Student: The target is UPF0102 protein SAMN02745114_01579, from Bacillota: MNNKGRLAEMKAANYLREKGYCLIEHSYKSRFGEIDLIFEYKNFIVFVEVKARGENSIAEPREFVDEIKQKKIISTANLYMMQYKVKLQPRFDVIEVFLENNRIKSIKHLENAFSL

The starting nanobody is: EVQLVESGGGVVQPGGSLRLSCAASGFTISRFIMYWYRQAAGIERELIASISSKGITMYVDSVKGRFTISRDNSENTMYLQMNSLRAEDTGLYYCARPEYPSPTISGPKIYWGQGTLVTVSS

Folding the sequences together gives this model.
């Protein structure tokens, strides 16, 4: 992962932590795919996809995570939950981090961006 | 029983270096995200660096480029190499790990070490 993608992940992690989310993993990879961030929040385990956006980015709507990628994320999340015997309800979120000159311009948190 | 023991703190002049260690027992460090936090006097603990179970590192801006988190899985030990130290780096340094896989309704529990003091003074 390049520096800009990792910067966006770090900023997204701090954003959610300040909202009371507990980061329990980042950059979790499996043979099926990859999950950027994993949090615990209340009775949820929250799997987060982070999108870094530039000022001139032509971003798709919140369904930007296409079906193929959604299936990869879901499969990886299921493996995580089996491996760590997680009993919390899964939730799949997207965080869009808008960057200007390597500074955070804004953060958009899309709760329940997709589901099983 | 999960235990985390920090060491390596001390007094150093600005521009100097220190290497902190976090010896872990009761679990395998490569299975969990691990953190370094620091706490300056009168301030809440702040996350400064993490290393994922897959070995991927993250840093806050104030330490990026100066601090390096690493681990030695054969020694079950995490490290924080601190270079170019500044007066604002003074504080107690803690290693930490979230309680997982069995969080409770009352929220997640963090396993903390006891802390090691770093003092940067001229």
């Amino acid at each position: 992962m390049n520096n800009k993608g990792r910067l966006a992940e770090m900023k997204a992690a701090n954003y959610l932590r300040e909202k009371g989310y507990c980061l329990i993993e980042h950059s979790y990879k499996s043979r099926f795919g990859e999950i950027d961030l994993i949090f615990e929040y209340k009775n949820f385990i929250v799997f987060v996809e982070v999108k870094a956006r530039g000022e001139n980015s032509i971003a798709e709507p919140r369904e930007f995570v296409d079906e193929i990628k959604q299936k990869k994320i879901i499969s990886t999340a299921n493996l995580y939950m089996m491996q760590y015997k997680v009993k919390l309800q899964p939730r799949f979120d997207v965080i869009e981090v808008f960057l200007e000159n390597n500074r955070i311009k804004s953060i958009k948190h899309l709760e329940n961006a997709f589901s099983l | 029983e999960v235990q985390l023991v920090e060491s390596g703190g001390g007094v150093v002049q600005p521009g100097g270096s220190l290497r902190l260690s976090c010896a872990a027992s009761g679990f395998t460090i490569s299975r969990f995200i691990m953190y370094w936090y620091r706490q300056a006097a009168g301030i809440e603990r702040e996350l400064i660096a993490s290393i994922s179970s897959k070995g991927i590192t993250m840093y806050v801006d104030s330490v990026k480029g100066r601090f390096t988190i690493s681990r030695d899985n054969s020694e079950n030990t995490m490290y924080l190499q601190m270079n170019s130290l500044r007066a604002e780096d003074t504080g107690l340094y803690y290693c930490a790990r979230p309680e997982y896989p069995s969080p409770t309704i009352s929220g997640p529990k963090i396993y903390w070490g006891q802390g090691t003091l770093v003092t940067v003074s001229s």

Tutor: Every structure and outcome here is a computed prediction, untested by experiment.

Student: Numbering sequentially along each chain, the first step makes S53H in the binder's CDR2 and G107N in CDR3. What happens?

Tutor: Predicted binding is far weaker. S53 hydrogen-bonds to target E25 through both backbone and side chain, while G107 only grazes target E40. The variant has no reliable placement. Losing the serine hydroxyl is a plausible cause, though the mutations aren't separated. We keep the starting design.

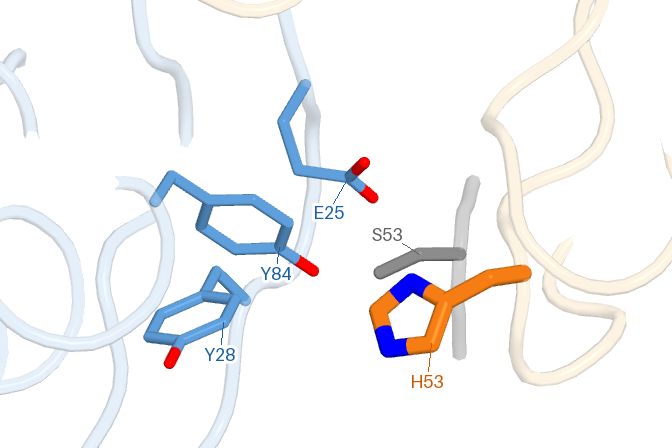
S53H near target E25, Y28 and Y84, with the old side chain gray, the new one orange and target residues blue. Each close-up shows one of several predicted models, with close polar atoms joined by dashes; the discussion ignores those that don't recur across predictions.

Student: What about I51L in CDR2 with P98A in CDR3?

Tutor: The pair greatly weakens predicted binding and is dropped. P98 rests against target I24, and I51 only brushes target H26. Alanine may loosen a loop that proline holds in shape, but there is no dependable pose to confirm that.

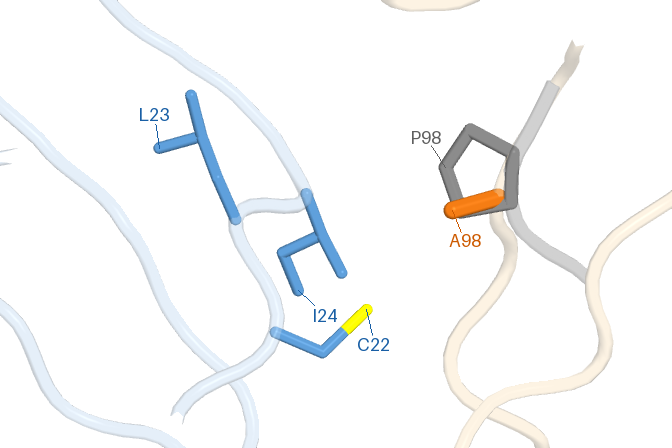
P98A overlaid on the earlier pose, by target C22, L23 and I24.

Student: And P103E alone, in CDR3?

Tutor: Much weaker predicted binding, so proline stays. P103 hardly reaches target L88, and so slight a contact doesn't explain why the variant fails to settle on the target.

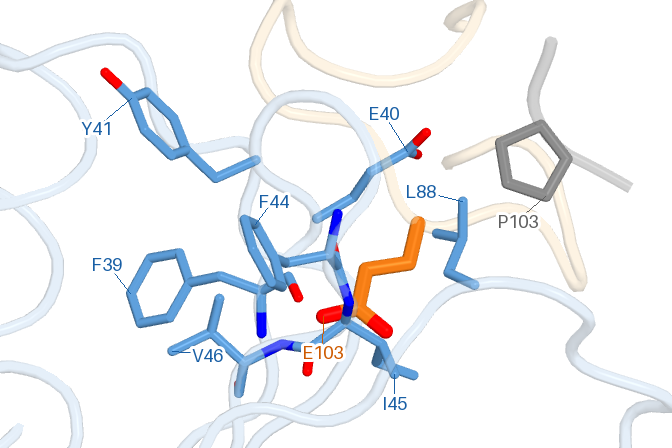
P103E overlaid on the earlier pose, near target E40, Y41 and L88.

Student: How do Y35F in CDR1 and M58N in CDR2 fare?

Tutor: Binding is predicted to be far weaker, and neither is kept. Phenylalanine lacks the hydroxyl that Y35 offers the backbone of target L23. Asparagine is shorter and more polar than M58, which lies across target E9, M10 and H26. Either loss could account for the uncertain docking.

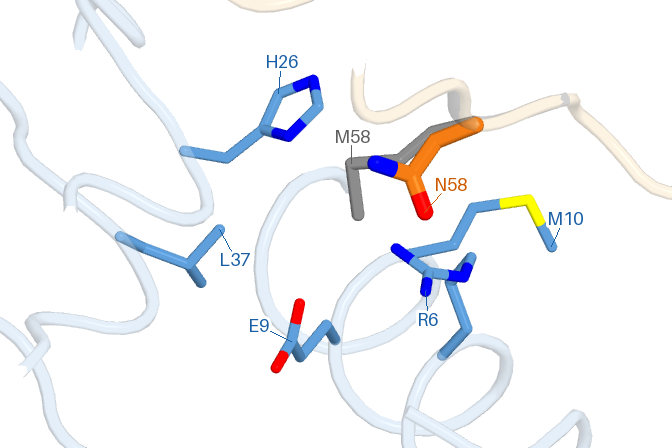
M58N overlaid on the earlier pose, among target R6, E9, M10 and H26.

Student: What comes of I56S in CDR2 with P101R in CDR3?

Tutor: Predicted binding is weaker, so the start remains the best design so far. I56 sits against target H26 and S27, while P101 skims target Y84, K85 and V86. The new contacts are uncertain, but serine probably covers less surface, and arginine may be repelled by that lysine.

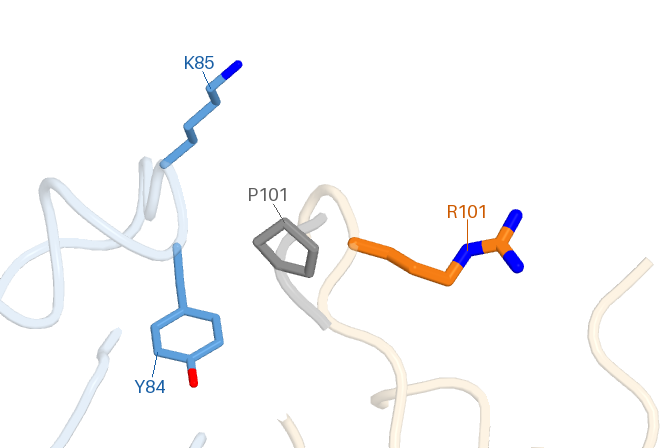
P101R overlaid on the earlier pose, beside target Y84 and K85.

Student: And I33F in CDR1 with P103N in CDR3?

Tutor: These are dropped, with far weaker predicted binding. I33 nestles against the target strand from L23 to H26. An aromatic ring may be too bulky there, though without a trustworthy pose the asparagine can't be cleared.

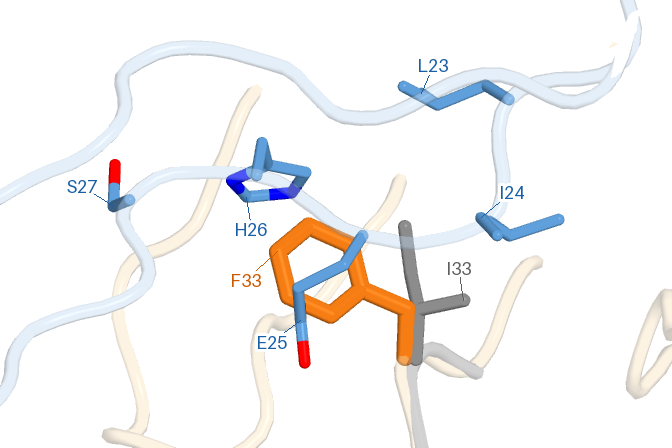
I33F overlaid on the earlier pose, along target L23 to S27.

Student: What does P103L do in CDR3?

Tutor: Predicted binding is about the same, and the mutation isn't adopted. Leucine leans on target K87, where proline only grazed L88. Proline therefore seems dispensable, and the trouble with glutamate may be its charge or polarity.

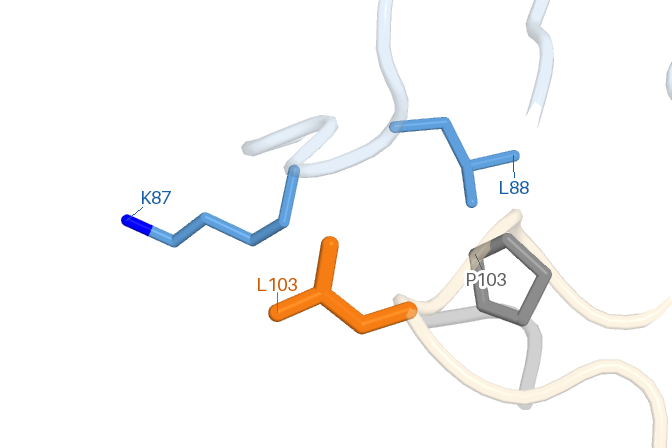
P103L near target K87 and L88, with the old binder overlaid on the new pose.

Student: How about S52D and I56Y, both in CDR2?

Tutor: Modelled binding becomes much weaker, so both are discarded. Both original residues touch target H26, and I56 also meets S27. No clear pose emerges. Aspartate may be unwelcome near target E25, or tyrosine may crowd the strand.

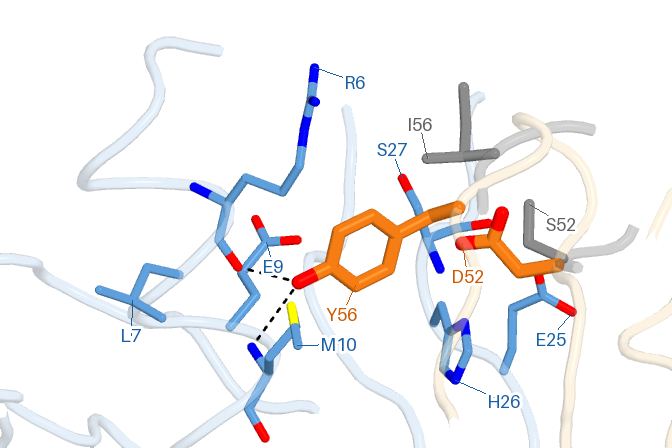
S52D and I56Y, with target residues including E25, H26 and S27.

Student: What about I33L in CDR1 and I56V in CDR2?

Tutor: Predicted binding is stronger, making this the best design so far. L33 keeps target L23, I24 and E25 but loses H26 in this model, and the smaller V56 still covers target H26 and S27. Both remain aliphatic, so a subtly better fit is plausible, but the contacts don't reveal which mutation helps.

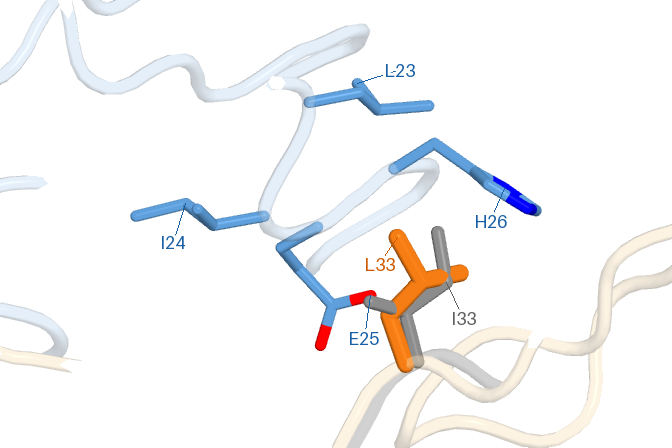
I33L beside target L23, I24, E25 and H26.

Student: From there, what happens with L33F in CDR1 and S102R in CDR3?

Tutor: Far weaker binding is predicted, so L33 and S102 stay. L33 lies along target L23 to E25, S102 just reaches target E40, and the variant can't be placed reliably. Phenylalanine at 33 again looks too large, although it has a partner mutation both times.

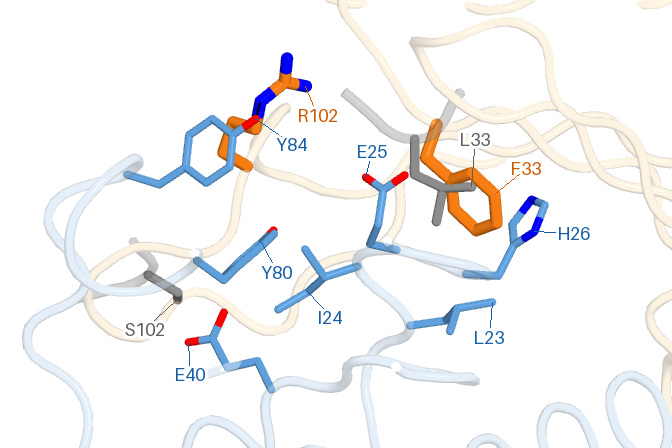
L33F and S102R, with target L23 to H26, E40, Y80 and Y84.

Student: And Y35H in CDR1 with S52Y in CDR2?

Tutor: This step also leaves predicted binding much weaker and is set aside. Histidine may not reach the target L23 backbone as Y35 does, and tyrosine may not fit where little S52 meets target H26. With the pose unresolved, both are inferences.

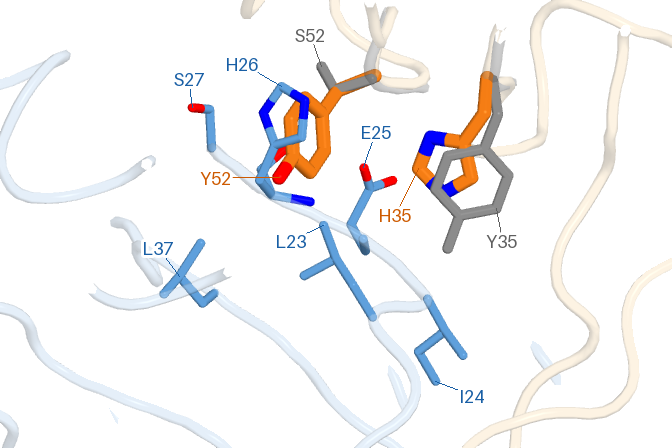
Y35H and S52Y overlaid on the earlier pose, by target L23 to S27 and L37.

Student: What does P98M do alone in CDR3?

Tutor: It makes predicted binding far weaker, so P98 remains. Proline's contact with target I24 gives way to an ill-defined complex. Methionine is also nonpolar, which suggests that the ring's compactness or backbone restraint is what matters.

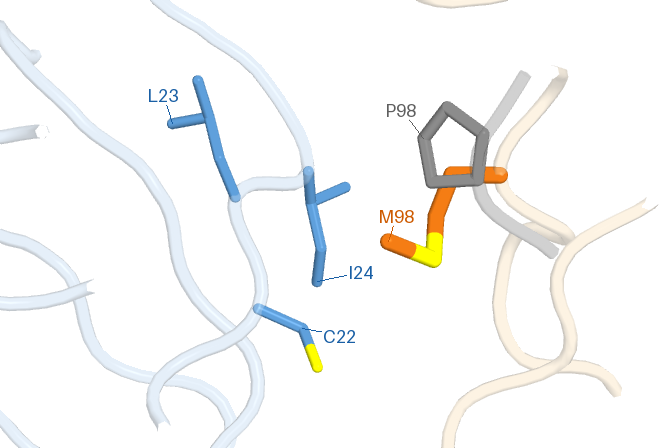
P98M next to target C22, L23 and I24.

Student: And S50T, in CDR2?

Tutor: Predicted binding is far stronger, and T50 joins the best design so far. Serine and threonine both hydrogen-bond to target H26, so that contact doesn't explain the gain. The added methyl may fill a little space or hold the hydroxyl in a useful orientation.

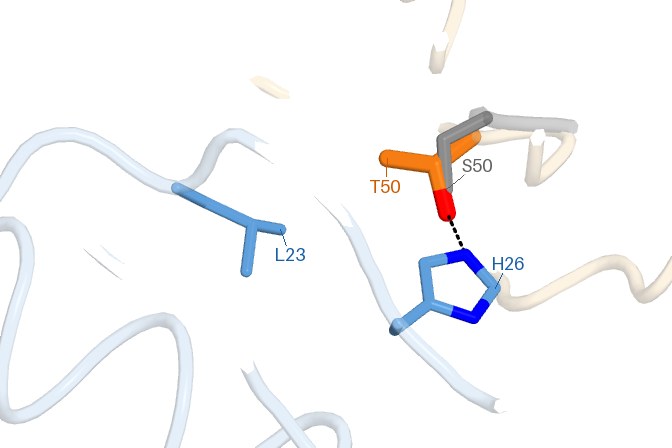
S50T beside target L23 and H26.

Student: On that design, how do L33V in CDR1 and P98V in CDR3 fare?

Tutor: They give much weaker predicted binding and aren't kept. In the best design so far, L33 spans target L23 to H26 and P98 meets I24. Valine may be too short at 33 or a poor stand-in for the ring at 98, but no firm pose settles the matter.

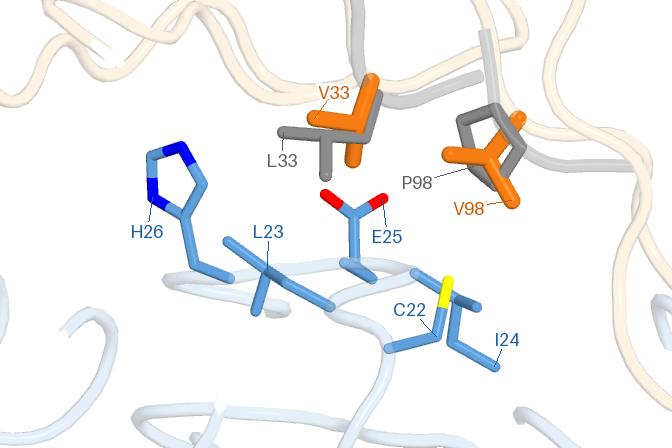
L33V and P98V along target C22 to H26.

Student: What about P98L alone?

Tutor: Again predicted binding is far weaker, and proline stays. With leucine replacing the ring against target I24, the binder finds no convincing position. Like methionine, it suggests that hydrophobicity alone isn't enough here.

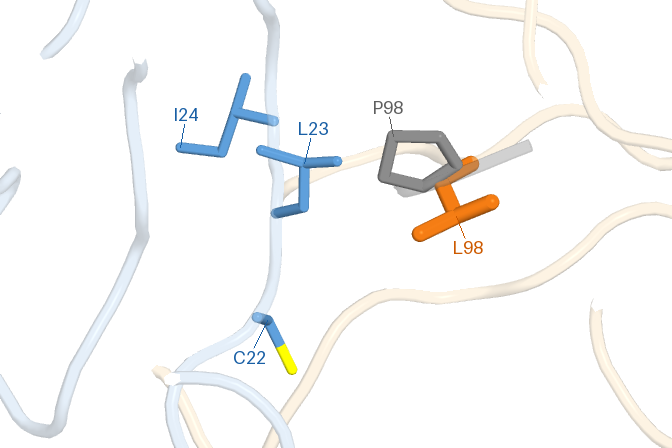
P98L next to target C22, L23 and I24.

Student: And E99Q with Y100I, both in CDR3?

Tutor: Predicted binding is stronger, and both are kept. E99 has no lasting target contact, whereas Q99 lightly touches target I24 and E40. Y100 contacts target I24, I45, Y80, Y84 and V86, but I100 retains only Y84. Meanwhile, binder P101 gains contact with target E40 and L88, and binder P103 with target K87. The loop may reseat around the smaller residue, or benefit from losing a negative charge near E40. Neither mutation can take sole credit.

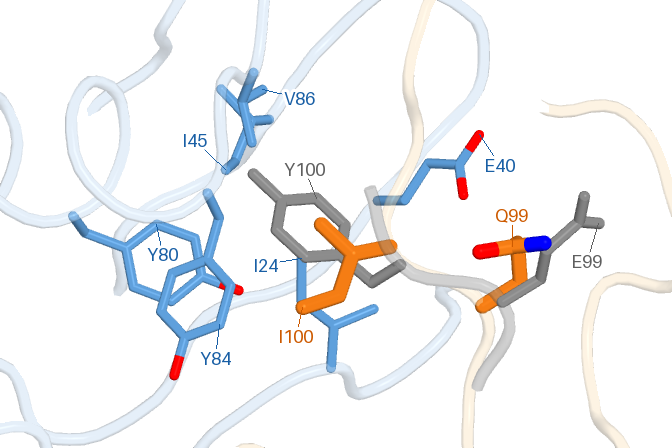
E99Q and Y100I, with target I24, E40, I45, Y80, Y84 and V86.

Student: Which design is best overall?

Tutor: The one carrying I33L, S50T, I56V, E99Q and Y100I, with far stronger predicted binding than the start: EVQLVESGGGVVQPGGSLRLSCAASGFTISRFLMYWYRQAAGIERELIATISSKGVTMYVDSVKGRFTISRDNSENTMYLQMNSLRAEDTGLYYCARPQIPSPTISGPKIYWGQGTLVTVSS

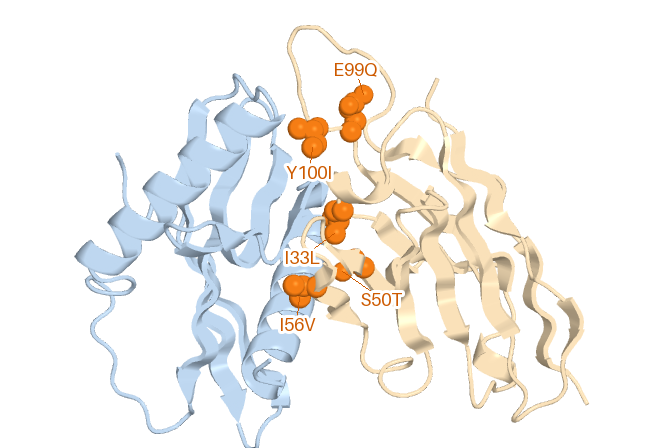
The final complex, with the target pale blue, the binder pale orange and side chains that differ from the start as orange spheres.

Student: So what does this target want from a binder?

Tutor: The predictions favor a close fit along target L23 to H26. On the binder, that means leucine at 33 and proline at 98 against the strand, with hydrogen bonds from Y35 to the target L23 backbone, S53 to target E25 and T50 to target H26. Threonine at 50 is the clearest single gain.

Around target H26, they favor small S52 and nonpolar V56 and M58. In CDR3, they favor Q99 with I100, the latter against target Y84, while P101 and P103 reach target L88 and K87. Binder framework residues Y37 and L47 also meet target R17, though no step varies them.

They disfavor replacing P98 or putting glutamate at 103. Less certainly, since the evidence comes from paired mutations, they also disfavor aromatic rings at 33, 52 and 56, aspartate at 52, short polar residues at 56 and 58, and losing the hydroxyls at 35 and 53.